Mutants of a minibinder against a TIGR02293 family antitoxin

The target is the antitoxin component of a toxin-antitoxin system (TIGR02293 family).

Target sequence: MNTASTEQNTSSLSKCMVELAQGRSCASIAIPVPKVQQELRKGINACEIDSLQHFIPIPLIIGALGLTERTVKLKVANQLKLNASQSDTLLHLVRTWCKLLSFFDGHCDLLLMWLDSEARALEQTQPRLLMQTAYGRNVLLKLIDEMRVCGIA

Starting binder sequence: GETPLERFDREVGKWRALADPIGLELDLGRYAKLMARILRDGVPDVDAIVARLRREEPDLDLPLAKILAAIVKAAQDTGLRDPDAVLAFLRSQ

In silico complex, binder last:
């Protein structure tokens, strides 16, 4: 059943992303797949970045989107939308952040320290750099799955 | 299935793997008595455990205190509720 909540079916993807940015509901998006797809194709309003930066550092967001802080400010001021590709990237980043933060039991400061570290499992690459691409974000997600050790049980 | 001790061991391993690259020395033996006492006292809130750890160990870094608190919480959550067993395990690390 993919109609679990009337509010979630009618609410914008923006509310879902804010919850994800706080490390909540990381396992799934409660909004039906066709509605998520539609909102991504229409484009997420750039003002959502203002909401998200309270939880996810702005350099991670703009680095993943390939934008500058100035460009983001202009898009927000003019009520512009991200394009479909940028919107998809933003959702992927927010979901990745959610899973990482959850793995750190919600300790954002520990997550941030880890992002700036040089992990041996990543051939001394900073995890922060991997947050910039979908490939890198998926590498990080696989890494934390492996670090759960018996999580495959 | 997996025993409480096996689940706890896995959680400790997770925090060791996370602490190492960020440069935090996770000396569990040094703090094992305090952690076991906090578990025995039944402090259920991670923030309260952090506060308790730092009150008892004033020189303890906040990031390290958070990791130690997460490990105490893991003992509670995995069902390994015997403080003496937790103490023995932590000292063996």
């Amino acid at each position: 059943m993919n109609t679990a909540s009337t509010e979630q079916n009618t609410s914008s993807l923006s509310k879902c992303m804010v919850e994800l940015a706080q490390g909540r509901s990381c396992a799934s998006i409660a909004i039906p797949v066709p509605k998520v797809q539609q909102e991504l194709r229409k484009g997420i309003n750039a003002c959502e970045i203002d909401s998200l930066q309270h939880f996810i550092p702005i350099p991670l967001i703009i680095g993943a989107l390939g934008l500058t802080e100035r460009t983001v400010k202009l898009k927000v001021a003019n009520q512009l939308k991200l394009n479909a590709s940028q919107s998809d990237t933003l959702l992927h980043l927010v979901r990745t952040w959610c899973k990482l933060l959850s793995f750190f039991d919600g300790h954002c400061d520990l997550l941030l320290m880890w992002l700036d570290s040089e992990a041996r499992a990543l051939e001394q690459t900073q995890p922060r750099l991997l947050m910039q691409t979908a490939y890198g974000r998926n590498v990080l997600l696989k890494l934390i799955d492996e670090m759960r050790v018996c999580g495959i049980a | 299935g997996e025993t409480p001790l096996e689940r706890f061991d896995r959680e400790v391993g997770k925090w060791r793997a996370l602490a190492d690259p960020i440069g935090l020395e996770l000396d569990l033996g040094r703090y094992a008595k305090l952690m076991a006492r906090i578990l025995r006292d039944g402090v259920p809130d991670v923030d309260a455990i952090v506060a308790r750890l730092r009150r008892e160990e004033p020189d303890l870094d906040l990031p390290l205190a958070k990791i130690l608190a997460a490990i105490v919480k893991a003992a509670q959550d995995t069902g390994l509720r015997d403080p003496d067993a937790v103490l023995a395990f932590l000292r063996s690390q």

All structures and binding changes come from a computational model that evaluates predicted interfaces, and none is measured.

The K14R mutant is expected to bind more weakly than the starting binder, which remains the parent sequence. In binder helix 1, K14 lies against target F103, hydrogen bonds to its backbone and forms a salt bridge with target D105. Arginine keeps the charge, but the mutant has no reliable bound structure, suggesting that its broader tip fits this site less well.

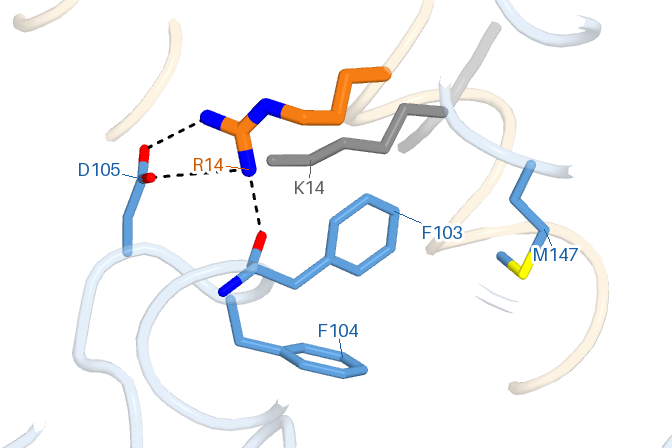
K14R is shown near target F103, F104 and D105, with the old side chain in gray, the new one in orange and target residues in blue. These views use one predicted model apiece and draw its polar contacts as dashes; the text counts only contacts that most of the models share.

The next mutant is P63E+K66Y, which greatly harms predicted binding. In helix 4 of the parent sequence, P63 rests on target M113, while K66 touches target H107 and pairs with target D109. The mutant cannot be placed with confidence. Losing a salt bridge and putting a charge beside methionine could both be costly, but their effects are not separated.

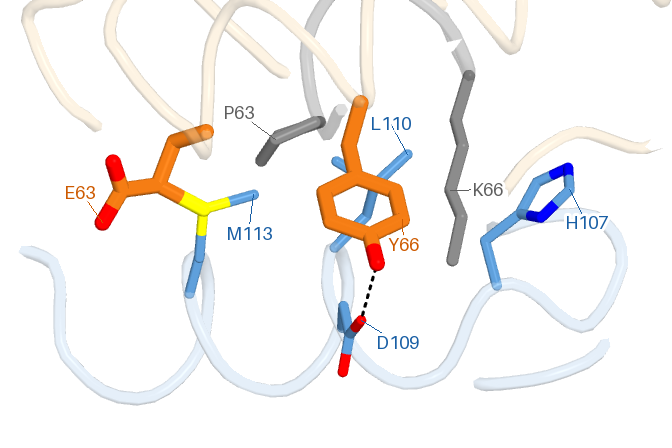
P63E+K66Y is shown with target H107, D109, L110 and M113.

Against the target, L18M is predicted to perform worse than the parent sequence. L18, in binder helix 1, sits against a hydrophobic patch of target F103, F104 and M147. The mutant's placement is uncertain, and a longer, unbranched side chain may match this patch less closely.

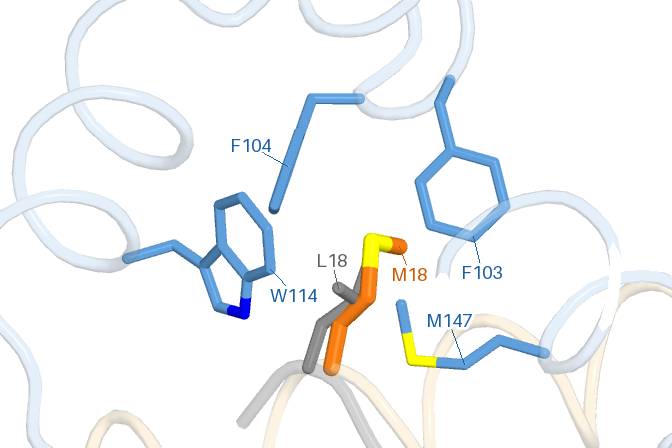
L18M is shown with target F103, F104, W114 and M147.

The P63M mutant is expected to show weaker binding than the parent sequence. Methionine could in principle replace proline's nonpolar contact with target M113, yet no dependable complex emerges. Hydrophobic character alone seems insufficient here, and binder P63 stays.

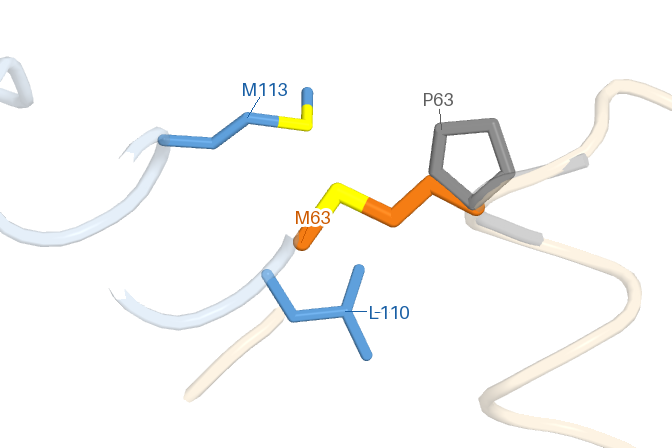
P63M, overlaid on the parent's pose, is shown with target L110 and M113.

The W15D mutation sharply reduces predicted binding. W15, in binder helix 1, spans target F104, D105 and L110, whereas the mutant has no trustworthy binding mode. Aspartate removes a broad aromatic surface and would probably bring a negative charge near target D105.

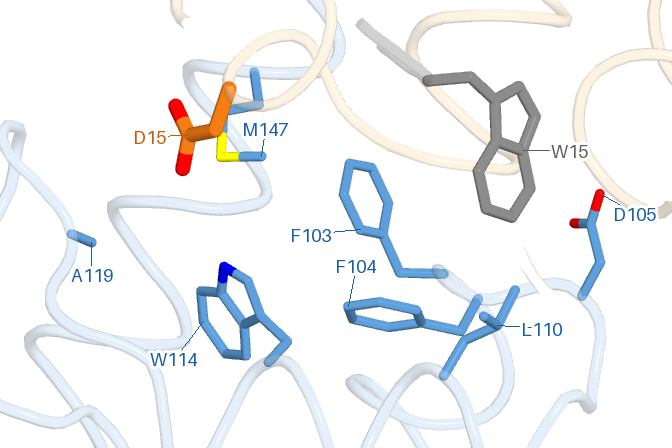
W15D, overlaid on the parent's pose, is shown near target F104, D105 and L110.

The W15Y form is computed to perform far worse than the parent sequence. Its contacts cannot be assigned reliably. In this background, the smaller ring may fail to replace tryptophan's packing against target F104, D105 and L110.

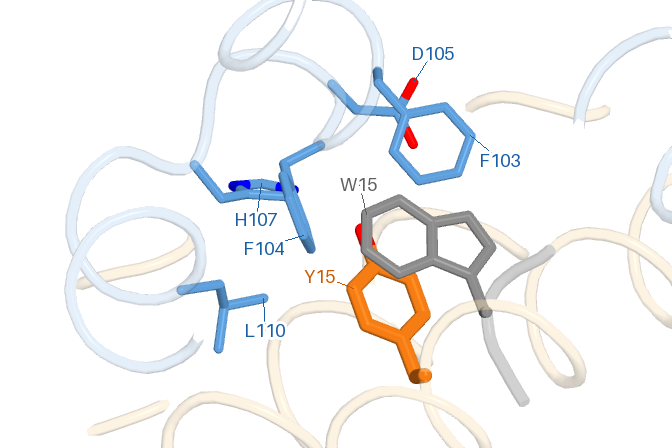
W15Y is shown with target F103, F104, D105, H107 and L110.

The I22M mutant is expected to bind more strongly than the parent sequence and is carried forward. At this helix 1 position, both side chains touch target M113 and W114, so the contacts alone do not explain the gain. Flexible methionine may settle more closely against the same surface.

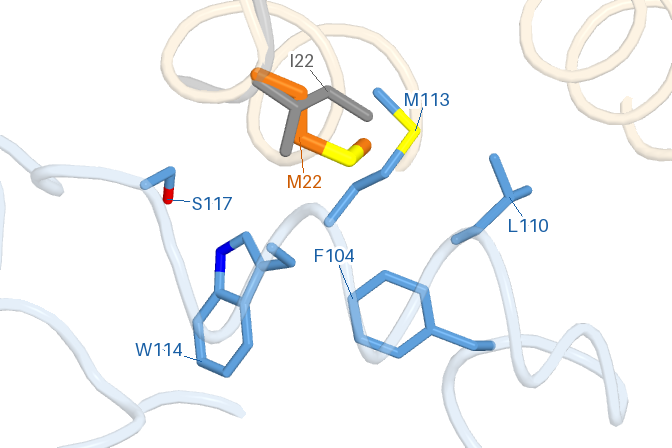
I22M is shown near target M113, W114 and S117.

Next comes L18I, which leaves predicted binding about unchanged. Binder L18 now reaches target F103, F104, W114 and M147. Isoleucine keeps only the phenylalanines, while binder A17 picks up target M147, perhaps offsetting the loss. The parent sequence retains leucine.

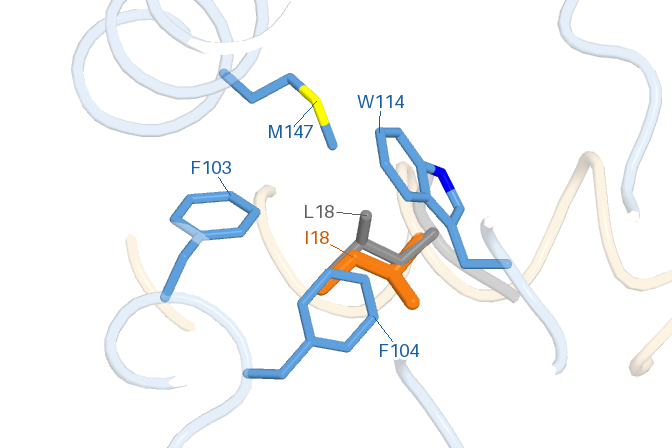
L18I is shown with target F103, F104, W114 and M147.

Against the target, D77R is predicted to outperform the parent sequence and is kept. D77, in binder helix 4, has no steady target contact, whereas arginine forms a salt bridge with target D105. Its longer reach and complementary charge probably account for the gain.

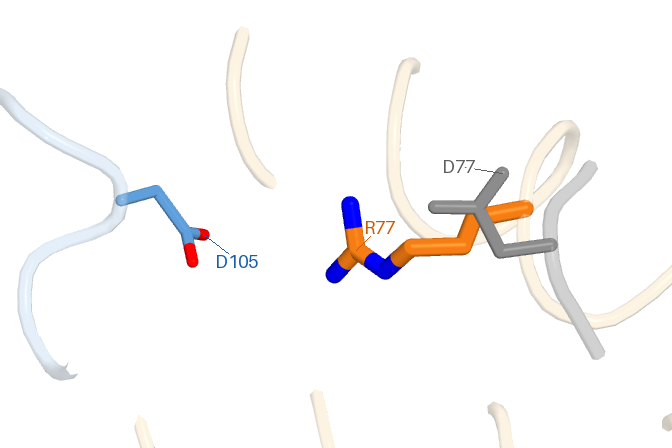
D77R is shown with target D105.

With I22M+D77R in place, W15Y is expected to bind more weakly than the parent sequence. Tyrosine keeps the contact with target L110 but trades packing on target F104 and D105 for hydrogen bonds to the F104 backbone and to D105. Binder A70 and R77 gain packing against target H107 and D105, respectively. These additions apparently do not make up for losing the larger ring, and tryptophan stays.

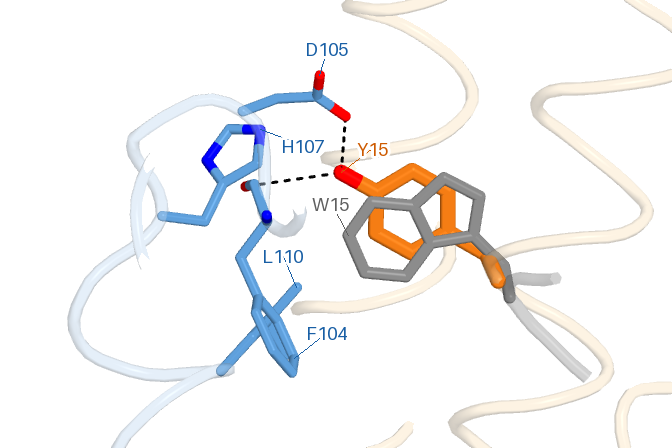
W15Y is shown with target F104, D105, H107 and L110.

The R77Y mutation hurts predicted binding. Tyrosine only grazes target D105 and cannot form arginine's salt bridge, which supports a role for charge at this position.

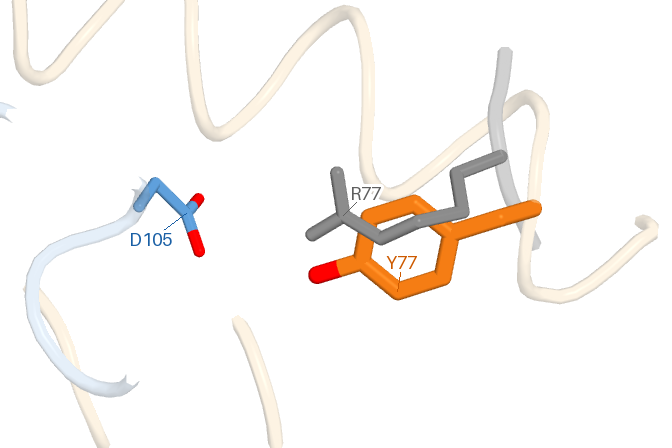
R77Y is shown with target D105.

The P63L form is modelled to perform far worse than the parent sequence. Proline contacts target M113, but the leucine mutant finds no convincing placement. As with methionine, a larger side chain may crowd the site, or proline's restricted backbone may help shape this part of helix 4.

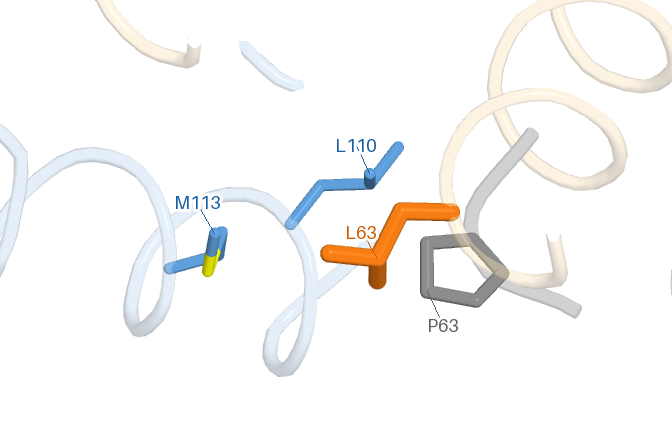
P63L is shown with target L110 and M113.

The P21Q mutant is expected to bind more strongly than the parent sequence and replaces it. P21, in binder helix 1, touches A119 in a target loop. Q21 instead makes a backbone-to-backbone hydrogen bond with target R120, bonds to the backbone of target A121, and lies against target A121 and M147. Unlike proline, glutamine can donate hydrogen bonds, which plausibly suits this loop. Binder W15, A17 and M22 also gain contacts with target H107, M147 and S117, respectively, while binder L18 loses target F103.

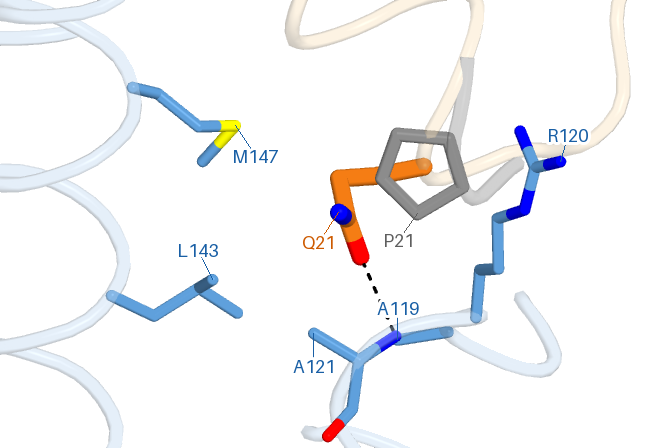
P21Q is shown near target A119, R120, A121 and M147, with the old binder overlaid on the new pose.

The next mutant, W15Y+L18I, improves predicted binding, and both mutations are kept. Binder Y15 retains target L110 and hydrogen bonds to target D105 and the F104 backbone, giving up tryptophan's other packing. Binder I18 regains target F103 and keeps F104, but loses L110, W114 and M147. Binder Q21 adds a hydrogen bond to the target R120 backbone, and binder A70 takes over contact with target H107. Singly, in earlier backgrounds, W15Y is unfavorable and L18I neutral. The gain may therefore depend on their pairing, on binder Q21, or on both.

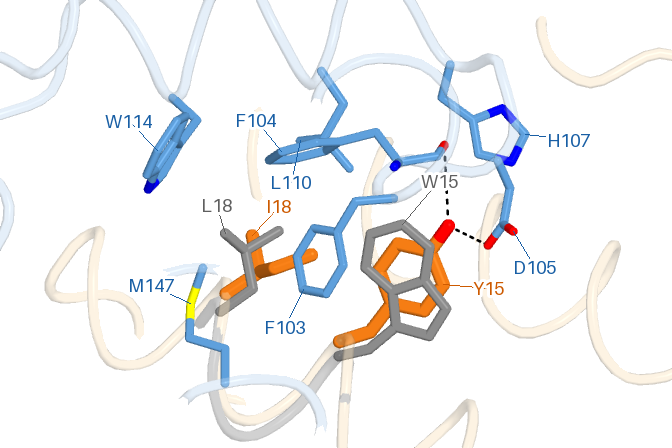
W15Y+L18I is shown near target F103, F104, D105 and L110.

Against the target, K14A+P63E is predicted to perform far worse than the parent sequence. No reliable complex results. Alanine cannot supply lysine's bonds to target F103 and D105, and glutamate would put a charge beside target M113. Either or both could be responsible.

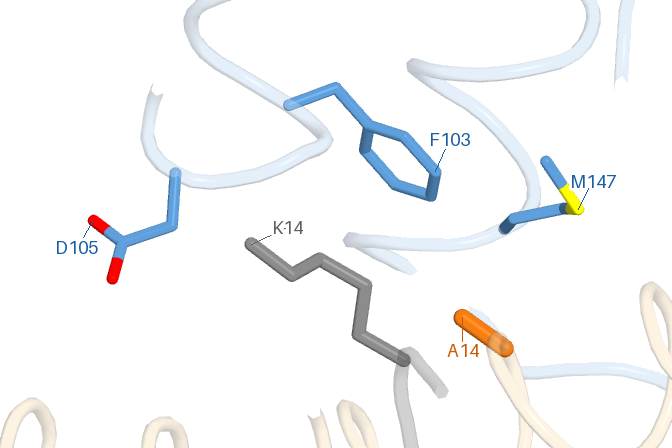
K14A is shown with target F103, D105 and M147.

The I18Y+R77K mutant is expected to bind much more weakly than the parent sequence. Its bound geometry is uncertain. Tyrosine may be too bulky against target F103 and F104, and lysine may engage target D105 less well than arginine, but neither effect is isolated.

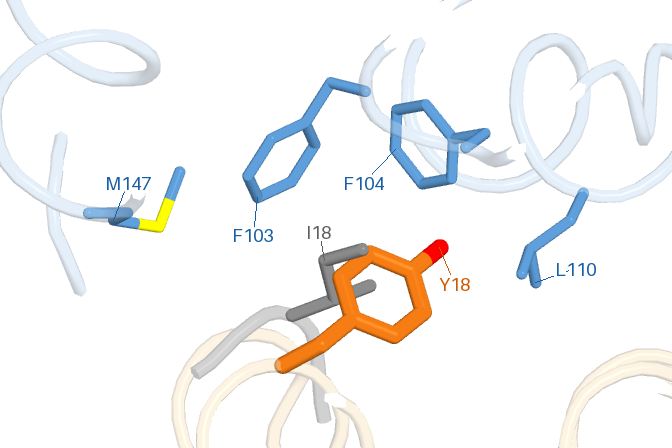
I18Y is shown with target F103, F104, L110 and M147.

The best design carries W15Y+L18I+P21Q+I22M+D77R. It has a confidently modelled interface and far better predicted binding than the starting binder.

Final binder sequence: GETPLERFDREVGKYRAIADQMGLELDLGRYAKLMARILRDGVPDVDAIVARLRREEPDLDLPLAKILAAIVKAAQRTGLRDPDAVLAFLRSQ

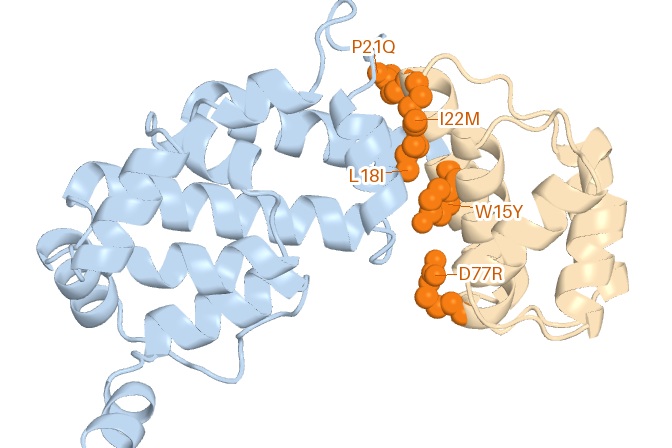
The final complex is shown with the target in pale blue, the binder in pale orange and the side chains that differ from the start as orange spheres.

For this target, the predictions favor hydrophobic packing bordered by polar contacts, carried by binder helices 1 and 4. In helix 1, they favor a branched aliphatic residue at 18 against target F103 and F104, methionine at 22 against target M113 and W114, and glutamine at 21 along the target loop backbone. Binder position 15 calls for an aromatic ring, with tyrosine preferred to tryptophan only alongside I18 and Q21. Binder K14 and R77 pair with target D105, binder K66 pairs with target D109, and binder P63 rests on target M113. The predictions disfavor replacing binder K14, P63 or R77, or placing aspartate at 15 or methionine at 18. Tyrosine at 18 or 66 is also suspect, although each appears only in a double mutant.